The starting design is an antibody Fv against a T9SS type A sorting domain-containing protein from Polaribacter atrinae. All structures and outcomes here are computed; none has been measured.

Target sequence: MNNFTIKSKEKELIISSKEVIEKVQIYNLLGQNVTTKINLLKQPEVKVNTASFNKGIYIVRVKNSNGSFTKKININ

Starting Fv, numbered sequentially along each chain: VH: EVQLVESGGGLVQPGGSLRLSCAASEFTISDYEMSWVRQAPGKGLEWVSVILWGGFTFYADSVKGRFTISRDSSKNTLYLQMNSLRAEDTAVYYCARQDWDGDEDYWGQGTLVTVSS VL: DIQMTQPPSPLFASVGDRVTITCRASQSIQDDLAWYQQKPGKAPKLLIYKADNLASGVPSRFSGSGSETEFTLTISSLQPDDFATYYCQQQLNIRMTFGQGTKVEIK

Co-folded model of the target and the binder:
């Protein structure tokens, strides 16, 4: 059902999904939206610039036709 | 017909505890983000808590440390455990499935919690 | 938290009036703003999502506009069923705060 994956690299997150990604949001642990600009036209690998993010734990929310899904990710 | 039915409200003394339940029908509760929203008598709506698809939880500052949101997939039920209750917690408590990016959301009928000596 | 401010209640109006209710966010919330209608003894009902999208089953006399920090709910021709309290809610952050509400009462 939920087939997306997230890989964290130094300055970016790479989000891959079998389903078309309709929306990506990124939150810190306080629940504040820190999402940067995202190009959803470059699927199935959507890249998110995280160069401005502090190191720490973030919640990535992905919306597709099957619903809204979240995963924890650590940005180093 | 998606339905949400709250229960467990009542009269409780300050410092006491209650557990609210929200039974869901026609959808699987763990597949959605679920919220508690409260409304004190004669007052406006106040967001209280949310549980996300992955089980992450967030709370309003006014209840953090005293309230715990949880769910039980086997019973398709959302819970709000309320501890160390105060008079200002007196309110109707609604559970909600809010699709903040869609054209529908669902609310229960609310359950009244009264915290009074 | 993001603070949402609505005009003082009540707002008095007559059937047929064009009614405008405003909502201000303490910081930009982009277009992540919902409007709700609530009648006494009932749960809130979604009217508008994403600032200007009409929710399913909502009459076309309702409309939303605005972005960033300033938002407006408009009822083009007030009907008897529209006397209610209206809340805005920011949905940018997970901690989805509400405005204090604006009650529309009969003049």
């Amino acid at each position: 059902m939920n087939n997306f994956t997230i890989k964290s690299k130094e300055k970016e997150l790479i989000i891959s999904s079998k389903e078309v990604i309709e929306k990506v949001q990124i939150y810190n642990l306080l629940g504040q939206n820190v999402t940067t600009k995202i190009n959803l036209l470059k699927q199935p690998e959507v890249k998110v610039n995280t160069a401005s993010f502090n190191k720490g734990i973030y919640i990535v929310r992905v919306k597709n036709s099957n619903g809204s899904f979240t995963k924890k990710i650590n940005i180093n | 017909e998606v339905q949400l039915v709250e229960s467990g409200g009542g009269l409780v003394q300050p410092g006491g505890s209650l557990r609210l339940s929200c039974a869901a029908s026609e959808f699987t509760i763990s597949d959605y983000e679920m919220s508690w929203v409260r409304q004190a008598p004669g007052k406006g709506l106040e967001w209280v808590s949310v549980i996300l698809w992955g089980g992450f939880t967030f709370y309003a500052d006014s209840v953090k440390g005293r309230f715990t949101i949880s769910r039980d997939s086997s019973k398709n039920t959302l819970y709000l455990q309320m501890n160390s209750l105060r008079a200002e917690d007196t309110a109707v408590y609604y559970c909600a499935r809010q699709d903040w990016d869609g054209d529908e959301d669902y609310w229960g009928q609310g359950t009244l919690v009264t915290v009074s000596s | 938290d993001i603070q949402m401010t609505q005009p003082p209640s009540p707002l008095f109006a007559s059937v047929g009036d064009r009614v405008t209710i405003t909502c201000r966010a303490s910081q930009s919330i982009q277009d992540d703003l919902a409007w709700y209608q609530q009648k006494p003894g009932k749960a809130p009902k979604l009217l508008i999502y994403k600032a200007d999208n009409l929710a399913s089953g909502v009459p076309s006399r309702f409309s939303g506009s605005g972005s960033e920090t300033e938002f407006t709910l408009t009822i083009s021709s007030l009907q008897p069923d529209d006397f209610a309290t209206y809340y805005c809610q920011q949905q940018l952050n997970i901690r989805m705060t509400f405005g204090q509400g604006t009650k529309v009462e009969i003049k």

The Fv lies across the target's strands and an adjoining loop. VH Trp53, Phe56 and Phe58 cover a surface that includes target Leu30, Ile59 and Thr70, while VL residues 92 to 94 run along target Tyr27 and the Gly31 to Asn33 loop. Acidic side chains meet a basic patch: VH Glu33 pairs with target Arg61, VH Asp99 and Asp101 with Lys63, and VL Asp32 with Lys23.

## Candidate 1

With tyrosine in place of VH Glu33 and phenylalanine in place of VL Ile94, computed binding is far weaker. No reliable pose emerges. Tyrosine cannot keep the salt bridge to target Arg61, and phenylalanine may crowd Tyr27, but either could be responsible.

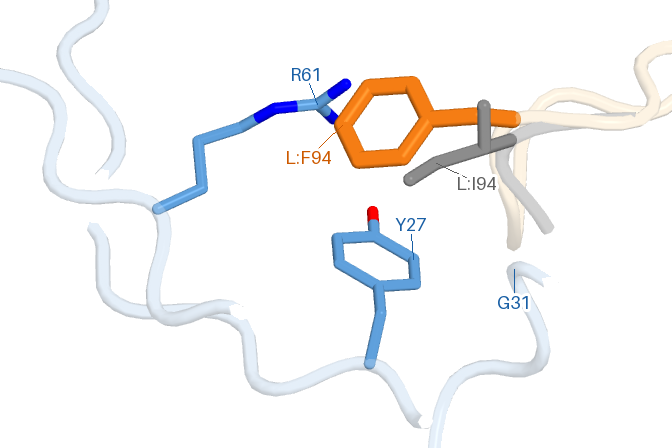
Phenylalanine in place of VL Ile94, overlaid on the earlier pose near target Tyr27, Gly31 and Arg61, with the old side chain gray, the new orange and the target blue. Throughout, dashed lines are the polar contacts of just the one model drawn; the text goes by what most predictions agree on, which may be fewer bonds.

## Candidate 2

In this model, tryptophan in place of VH Asp31, glycine in place of VH Phe58 and valine in place of VL Ile94 leave the Fv much worse at binding. Its placement is uncertain. Asp31 had no steady contact, but the other replacements plausibly strip hydrophobic cover from both sides of target Gly31.

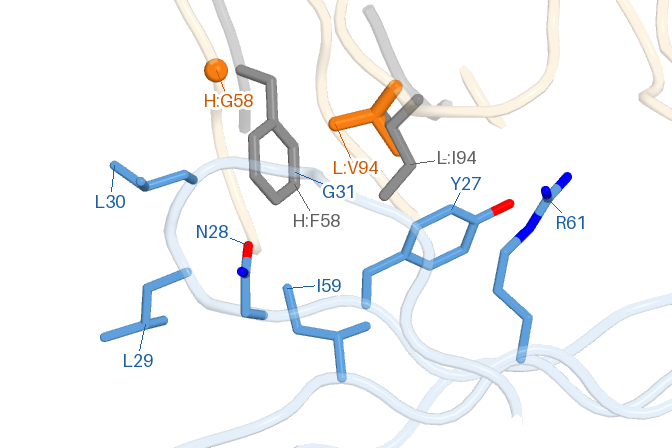
Valine in place of VL Ile94 and glycine in place of VH Phe58, near target Tyr27, Leu30, Gly31 and Ile59.

## Candidate 3

With proline in place of VH Glu33 and methionine in place of VH Phe56, the Fv is expected to lose much of its affinity. The model cannot dock it confidently. Gone are the charge facing target Arg61 and the flat ring against Ile59 and Thr70 to Lys72; proline may also distort its loop.

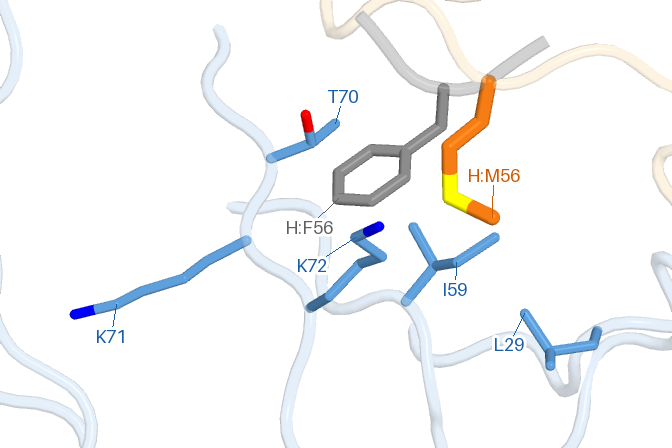
Methionine in place of VH Phe56, near target Ile59, Thr70, Lys71 and Lys72.

## Candidate 4

The predicted outcome of leucine in place of VH Phe58 and serine in place of VL Asn93 is a large loss of binding. There is no dependable pose to inspect. Both side chains shrink, perhaps falling short of the target loop, where Phe58 met Leu30 and Asn93 hydrogen-bonded to the Asn33 backbone.

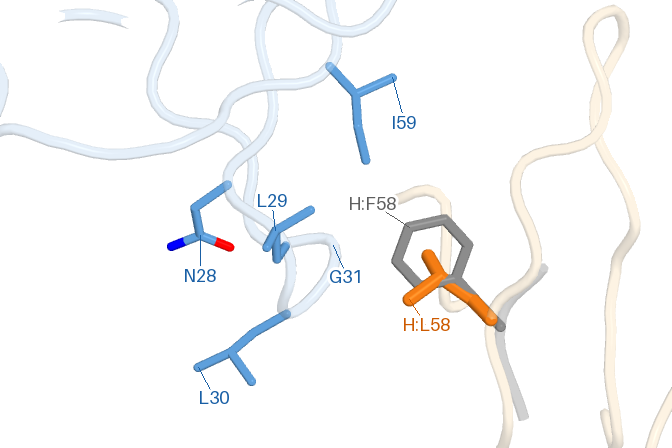
Leucine in place of VH Phe58, near target Leu30, Gly31 and Ile59.

## Candidate 5

For asparagine in place of VH Gly54 and isoleucine in place of VH Phe58, the calculation gives much weaker binding. Again the pose is unresolved. A side chain at 54 might disturb the backbone hydrogen bond to target Thr70, and branched isoleucine may imitate the ring poorly.

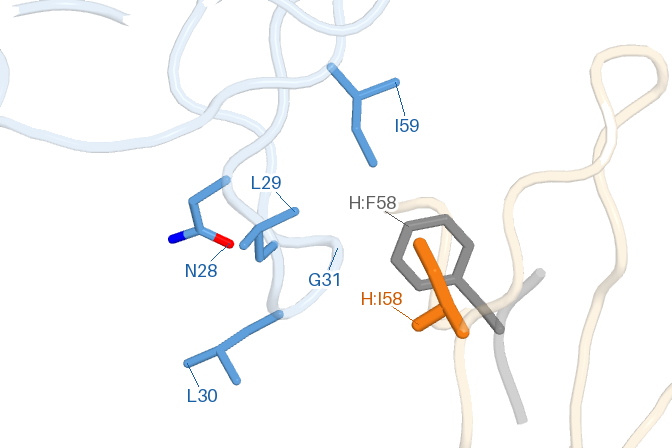
Isoleucine in place of VH Phe58, near target Leu30, Gly31 and Ile59.

## Candidate 6

Alanine in place of VH Glu33 and methionine in place of VH Phe58 appear, in the model, to make a far poorer binder. Alanine gives up the bonds to target Arg61 and Ser68, and methionine reaches Leu30 and Gly31 but misses Ile59. Neighbouring contacts shift too, with VH Gly54 and Phe56 leaving target Thr70. The starting Fv remains the best design so far.

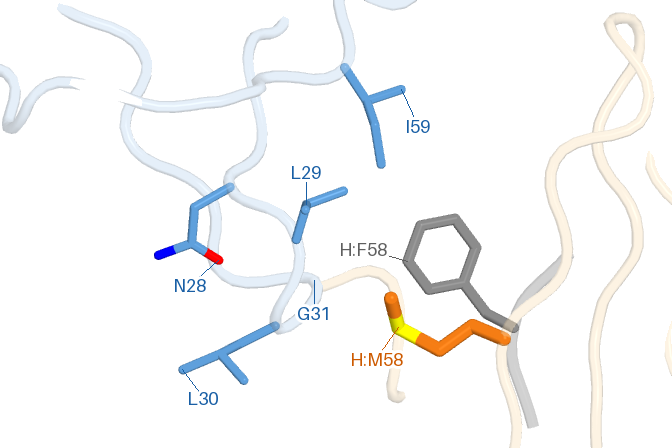
Methionine in place of VH Phe58, near target Leu30, Gly31 and Ile59.

## Candidate 7

After glutamate in place of VL Leu92 and tyrosine in place of VL Asn93, predicted affinity falls. Glutamate gains a salt bridge to target Lys23 and hydrogen bonds to Gln25. Tyrosine, however, only rests against target Asn33, losing the bond to its backbone, and VL Ile94 loses its backbone bond to Gly31. The grip on this loop may matter more than the added charge pair.

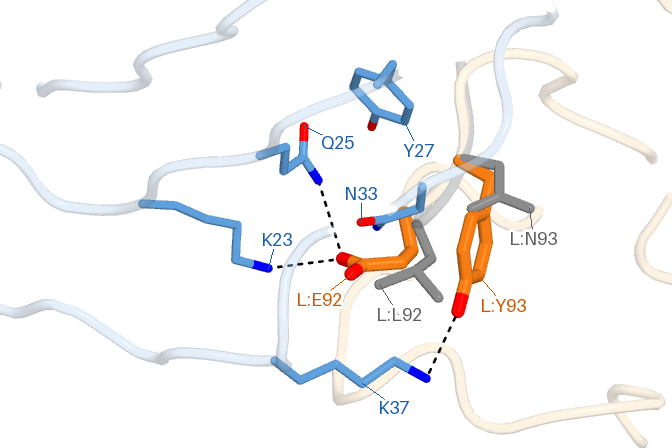
Glutamate in place of VL Leu92 and tyrosine in place of VL Asn93, with the old binder overlaid on the new pose, near target Lys23, Gln25, Tyr27 and Asn33.

## Candidate 8

Leucine in place of VH Trp53, arginine in place of VH Trp100 and leucine in place of VL Ile94 yield a modelled gain in binding. Trp100 lay against target Lys23, Gln25 and Arg61; arginine instead pairs with Glu22 and hydrogen-bonds to Lys63 and Asn64, plausibly suiting this polar surface. VH Leu53 settles against target Ser68, its backbone bonding to Thr70 as Gly54's bond lapses. VL Leu94 keeps isoleucine's contacts.

The credit cannot be divided. All three replacements carry forward in the new best design so far.

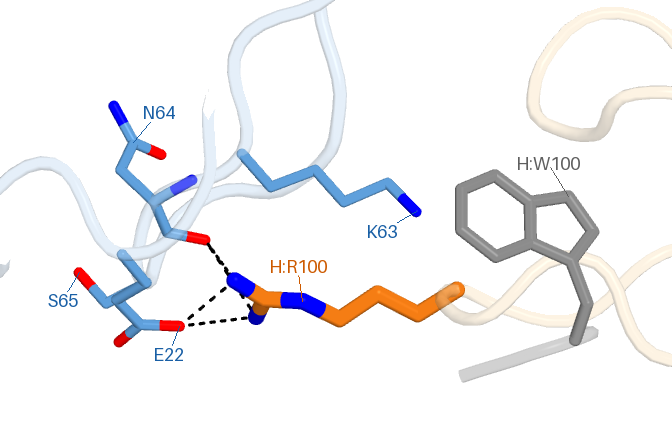
Arginine in place of VH Trp100, with the old binder overlaid on the new pose, near target Glu22, Lys63 and Asn64.

## Candidate 9

Computed binding is far weaker with glutamine in place of VH Arg100 and threonine in place of VL Asn93. Glutamine leaves target Glu22 and only grazes Gly67 and Ser68. Threonine loses the bond to the target Asn33 backbone and merely brushes the loop. Two regions loosen together, so neither can be singled out.

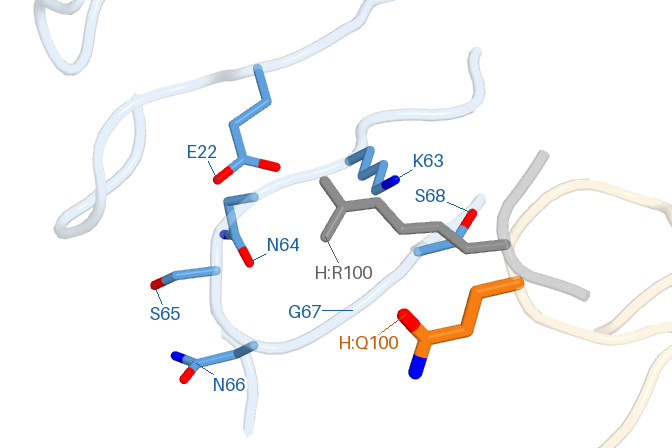
Glutamine in place of VH Arg100, near target Glu22, Lys63, Gly67 and Ser68.

## Candidate 10

In this model, tyrosine in place of VH Phe56 and serine in place of VH Arg100 leave binding about the same. Serine surrenders the salt bridge to target Glu22, but tyrosine keeps the ring's packing and adds a hydrogen bond to the Lys72 backbone, while VH Asp101 regains target Lys63. These gains may compensate, or the arginine may contribute less than it seems to. Neither replacement is kept.

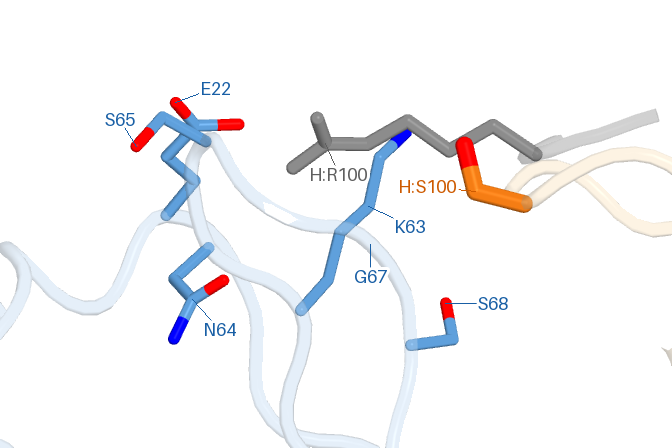
Serine in place of VH Arg100, near target Glu22, Lys63 and Asn64.

## Candidate 11

With aspartate in place of VH Gly102 and tyrosine in place of VL Leu92, affinity is expected to rise. Glycine had no steady contact, whereas aspartate bridges target Arg61 and Lys63. Tyrosine packs against target Asn33 and bonds to it through its backbone, as leucine now does in the parent. The new charge is the likelier cause, though it is not tested alone. This becomes the best design so far.

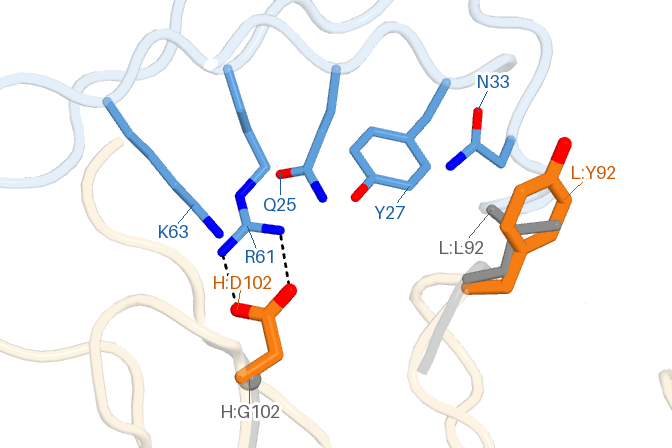
Tyrosine in place of VL Leu92 and aspartate in place of VH Gly102, near target Tyr27, Asn33, Arg61 and Lys63.

## Candidate 12

The outcome predicted for asparagine in place of VH Asp102 and glycine in place of VL Tyr92 is a steep loss of binding. Asparagine still hydrogen-bonds to target Arg61 and Lys63 but offers no countercharge. Glycine keeps the backbone bond to target Asn33 without the packing, and neighbouring VL Asn93 lets go of the loop. Both changes could contribute.

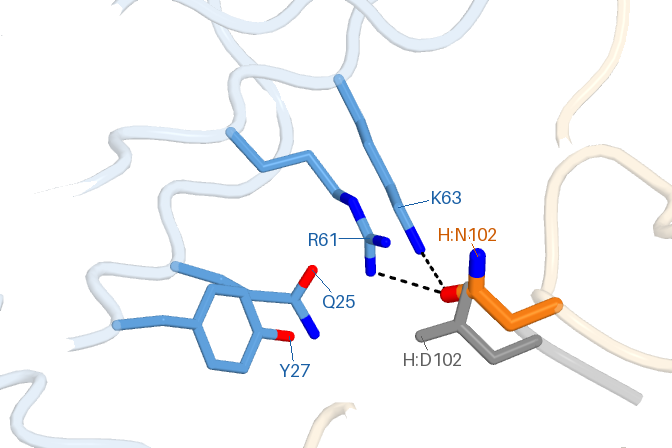
Asparagine in place of VH Asp102, near target Arg61 and Lys63.

## Candidate 13

Computed binding is essentially unaltered with isoleucine in place of VH Phe56 and histidine in place of VH Gln98. Isoleucine covers target Ile59 and Lys72 as the ring did, suggesting that aromaticity is optional here. Neither residue at 98 engages the target steadily. The best design so far stands.

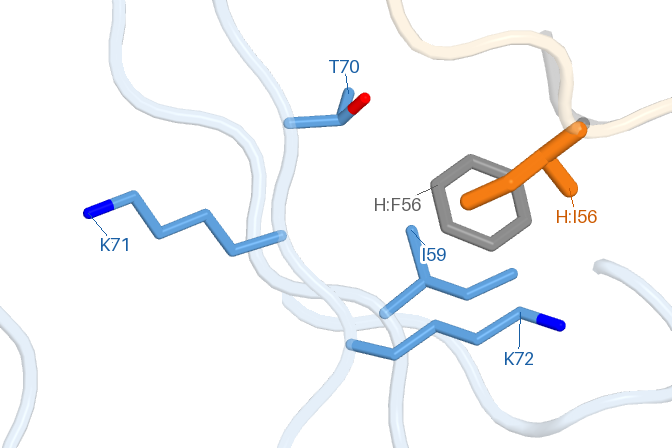
Isoleucine in place of VH Phe56, near target Ile59 and Lys72.

## Candidate 14

Serine in place of VH Asp99, glutamate in place of VL Asp32 and glutamine in place of VL Ala55 leave the modelled Fv no better or worse at binding. Glutamate preserves the salt bridge to target Lys23. Asp99 has by now lost its steady contact, and serine only skims target Arg61, which VH Asp101 picks up. VL position 55 stays out of contact. None is carried forward.

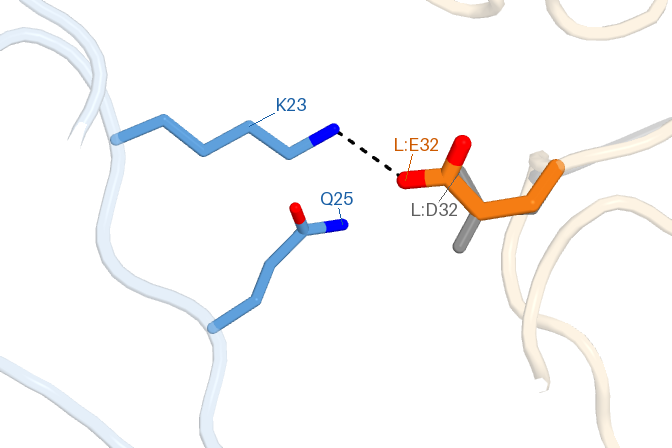
Glutamate in place of VL Asp32, near target Lys23 and Gln25.

## Candidate 15

After serine in place of VH Gly54 and phenylalanine in place of VL Leu94, predicted affinity drops. Serine, like glycine, hardly reaches target Thr70. Phenylalanine retains the contacts with target Tyr27 and Gly31 and extends to Arg61. The contacts do not explain the loss.

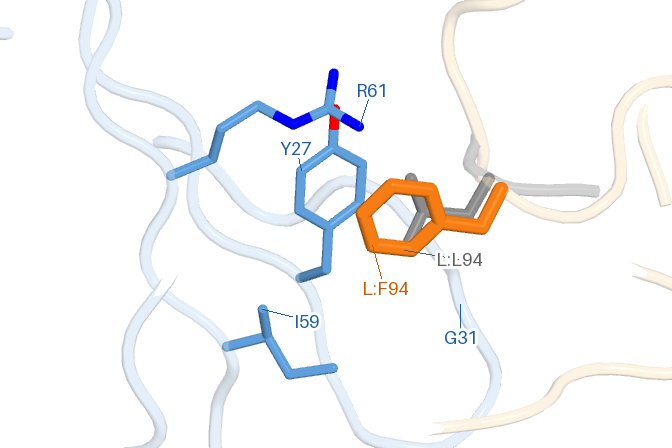
Phenylalanine in place of VL Leu94, near target Tyr27, Gly31 and Arg61.

## The resulting design

The best overall is candidate 11, which differs from the start by VH Leu53, Arg100 and Asp102 and VL Tyr92 and Leu94. It is predicted to bind better than the starting Fv, with moderate confidence in the interface.

Final sequence: VH: EVQLVESGGGLVQPGGSLRLSCAASEFTISDYEMSWVRQAPGKGLEWVSVILLGGFTFYADSVKGRFTISRDSSKNTLYLQMNSLRAEDTAVYYCARQDRDDDEDYWGQGTLVTVSS VL: DIQMTQPPSPLFASVGDRVTITCRASQSIQDDLAWYQQKPGKAPKLLIYKADNLASGVPSRFSGSGSETEFTLTISSLQPDDFATYYCQQQYNLRMTFGQGTKVEIK

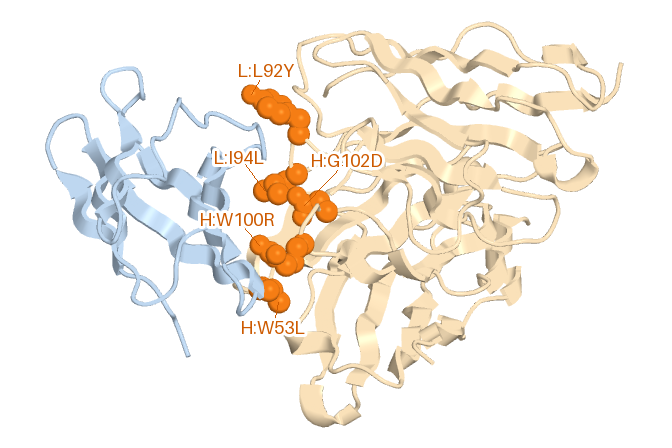
The whole final complex, with the target pale blue, the binder pale orange and the side chains that differ from the start as orange spheres.

## What this target wants

The predictions favor acidic side chains against the basic strands: VH Glu33 at target Arg61, VH Asp102 at Arg61 and Lys63, and either acid at VL 32 for Lys23. Around the target's Leu29 to Asn33 loop, they favor phenylalanine at VH 58, a substantial side chain at VL 92, asparagine at VL 93 and leucine or isoleucine at VL 94, with the hydrogen bonds to the loop's backbone intact.

There is more latitude at VH 56, where phenylalanine, tyrosine or isoleucine covers target Ile59 and Lys72, and at VH 100, where arginine reaches Glu22 but serine is tolerated alongside VH Tyr56. The changes to avoid are neutralizing VH 33 or 102, shrinking VH 58, replacing VL Asn93 and putting a ring at VL 94. Each comes with weaker predicted binding, though always in company with other replacements.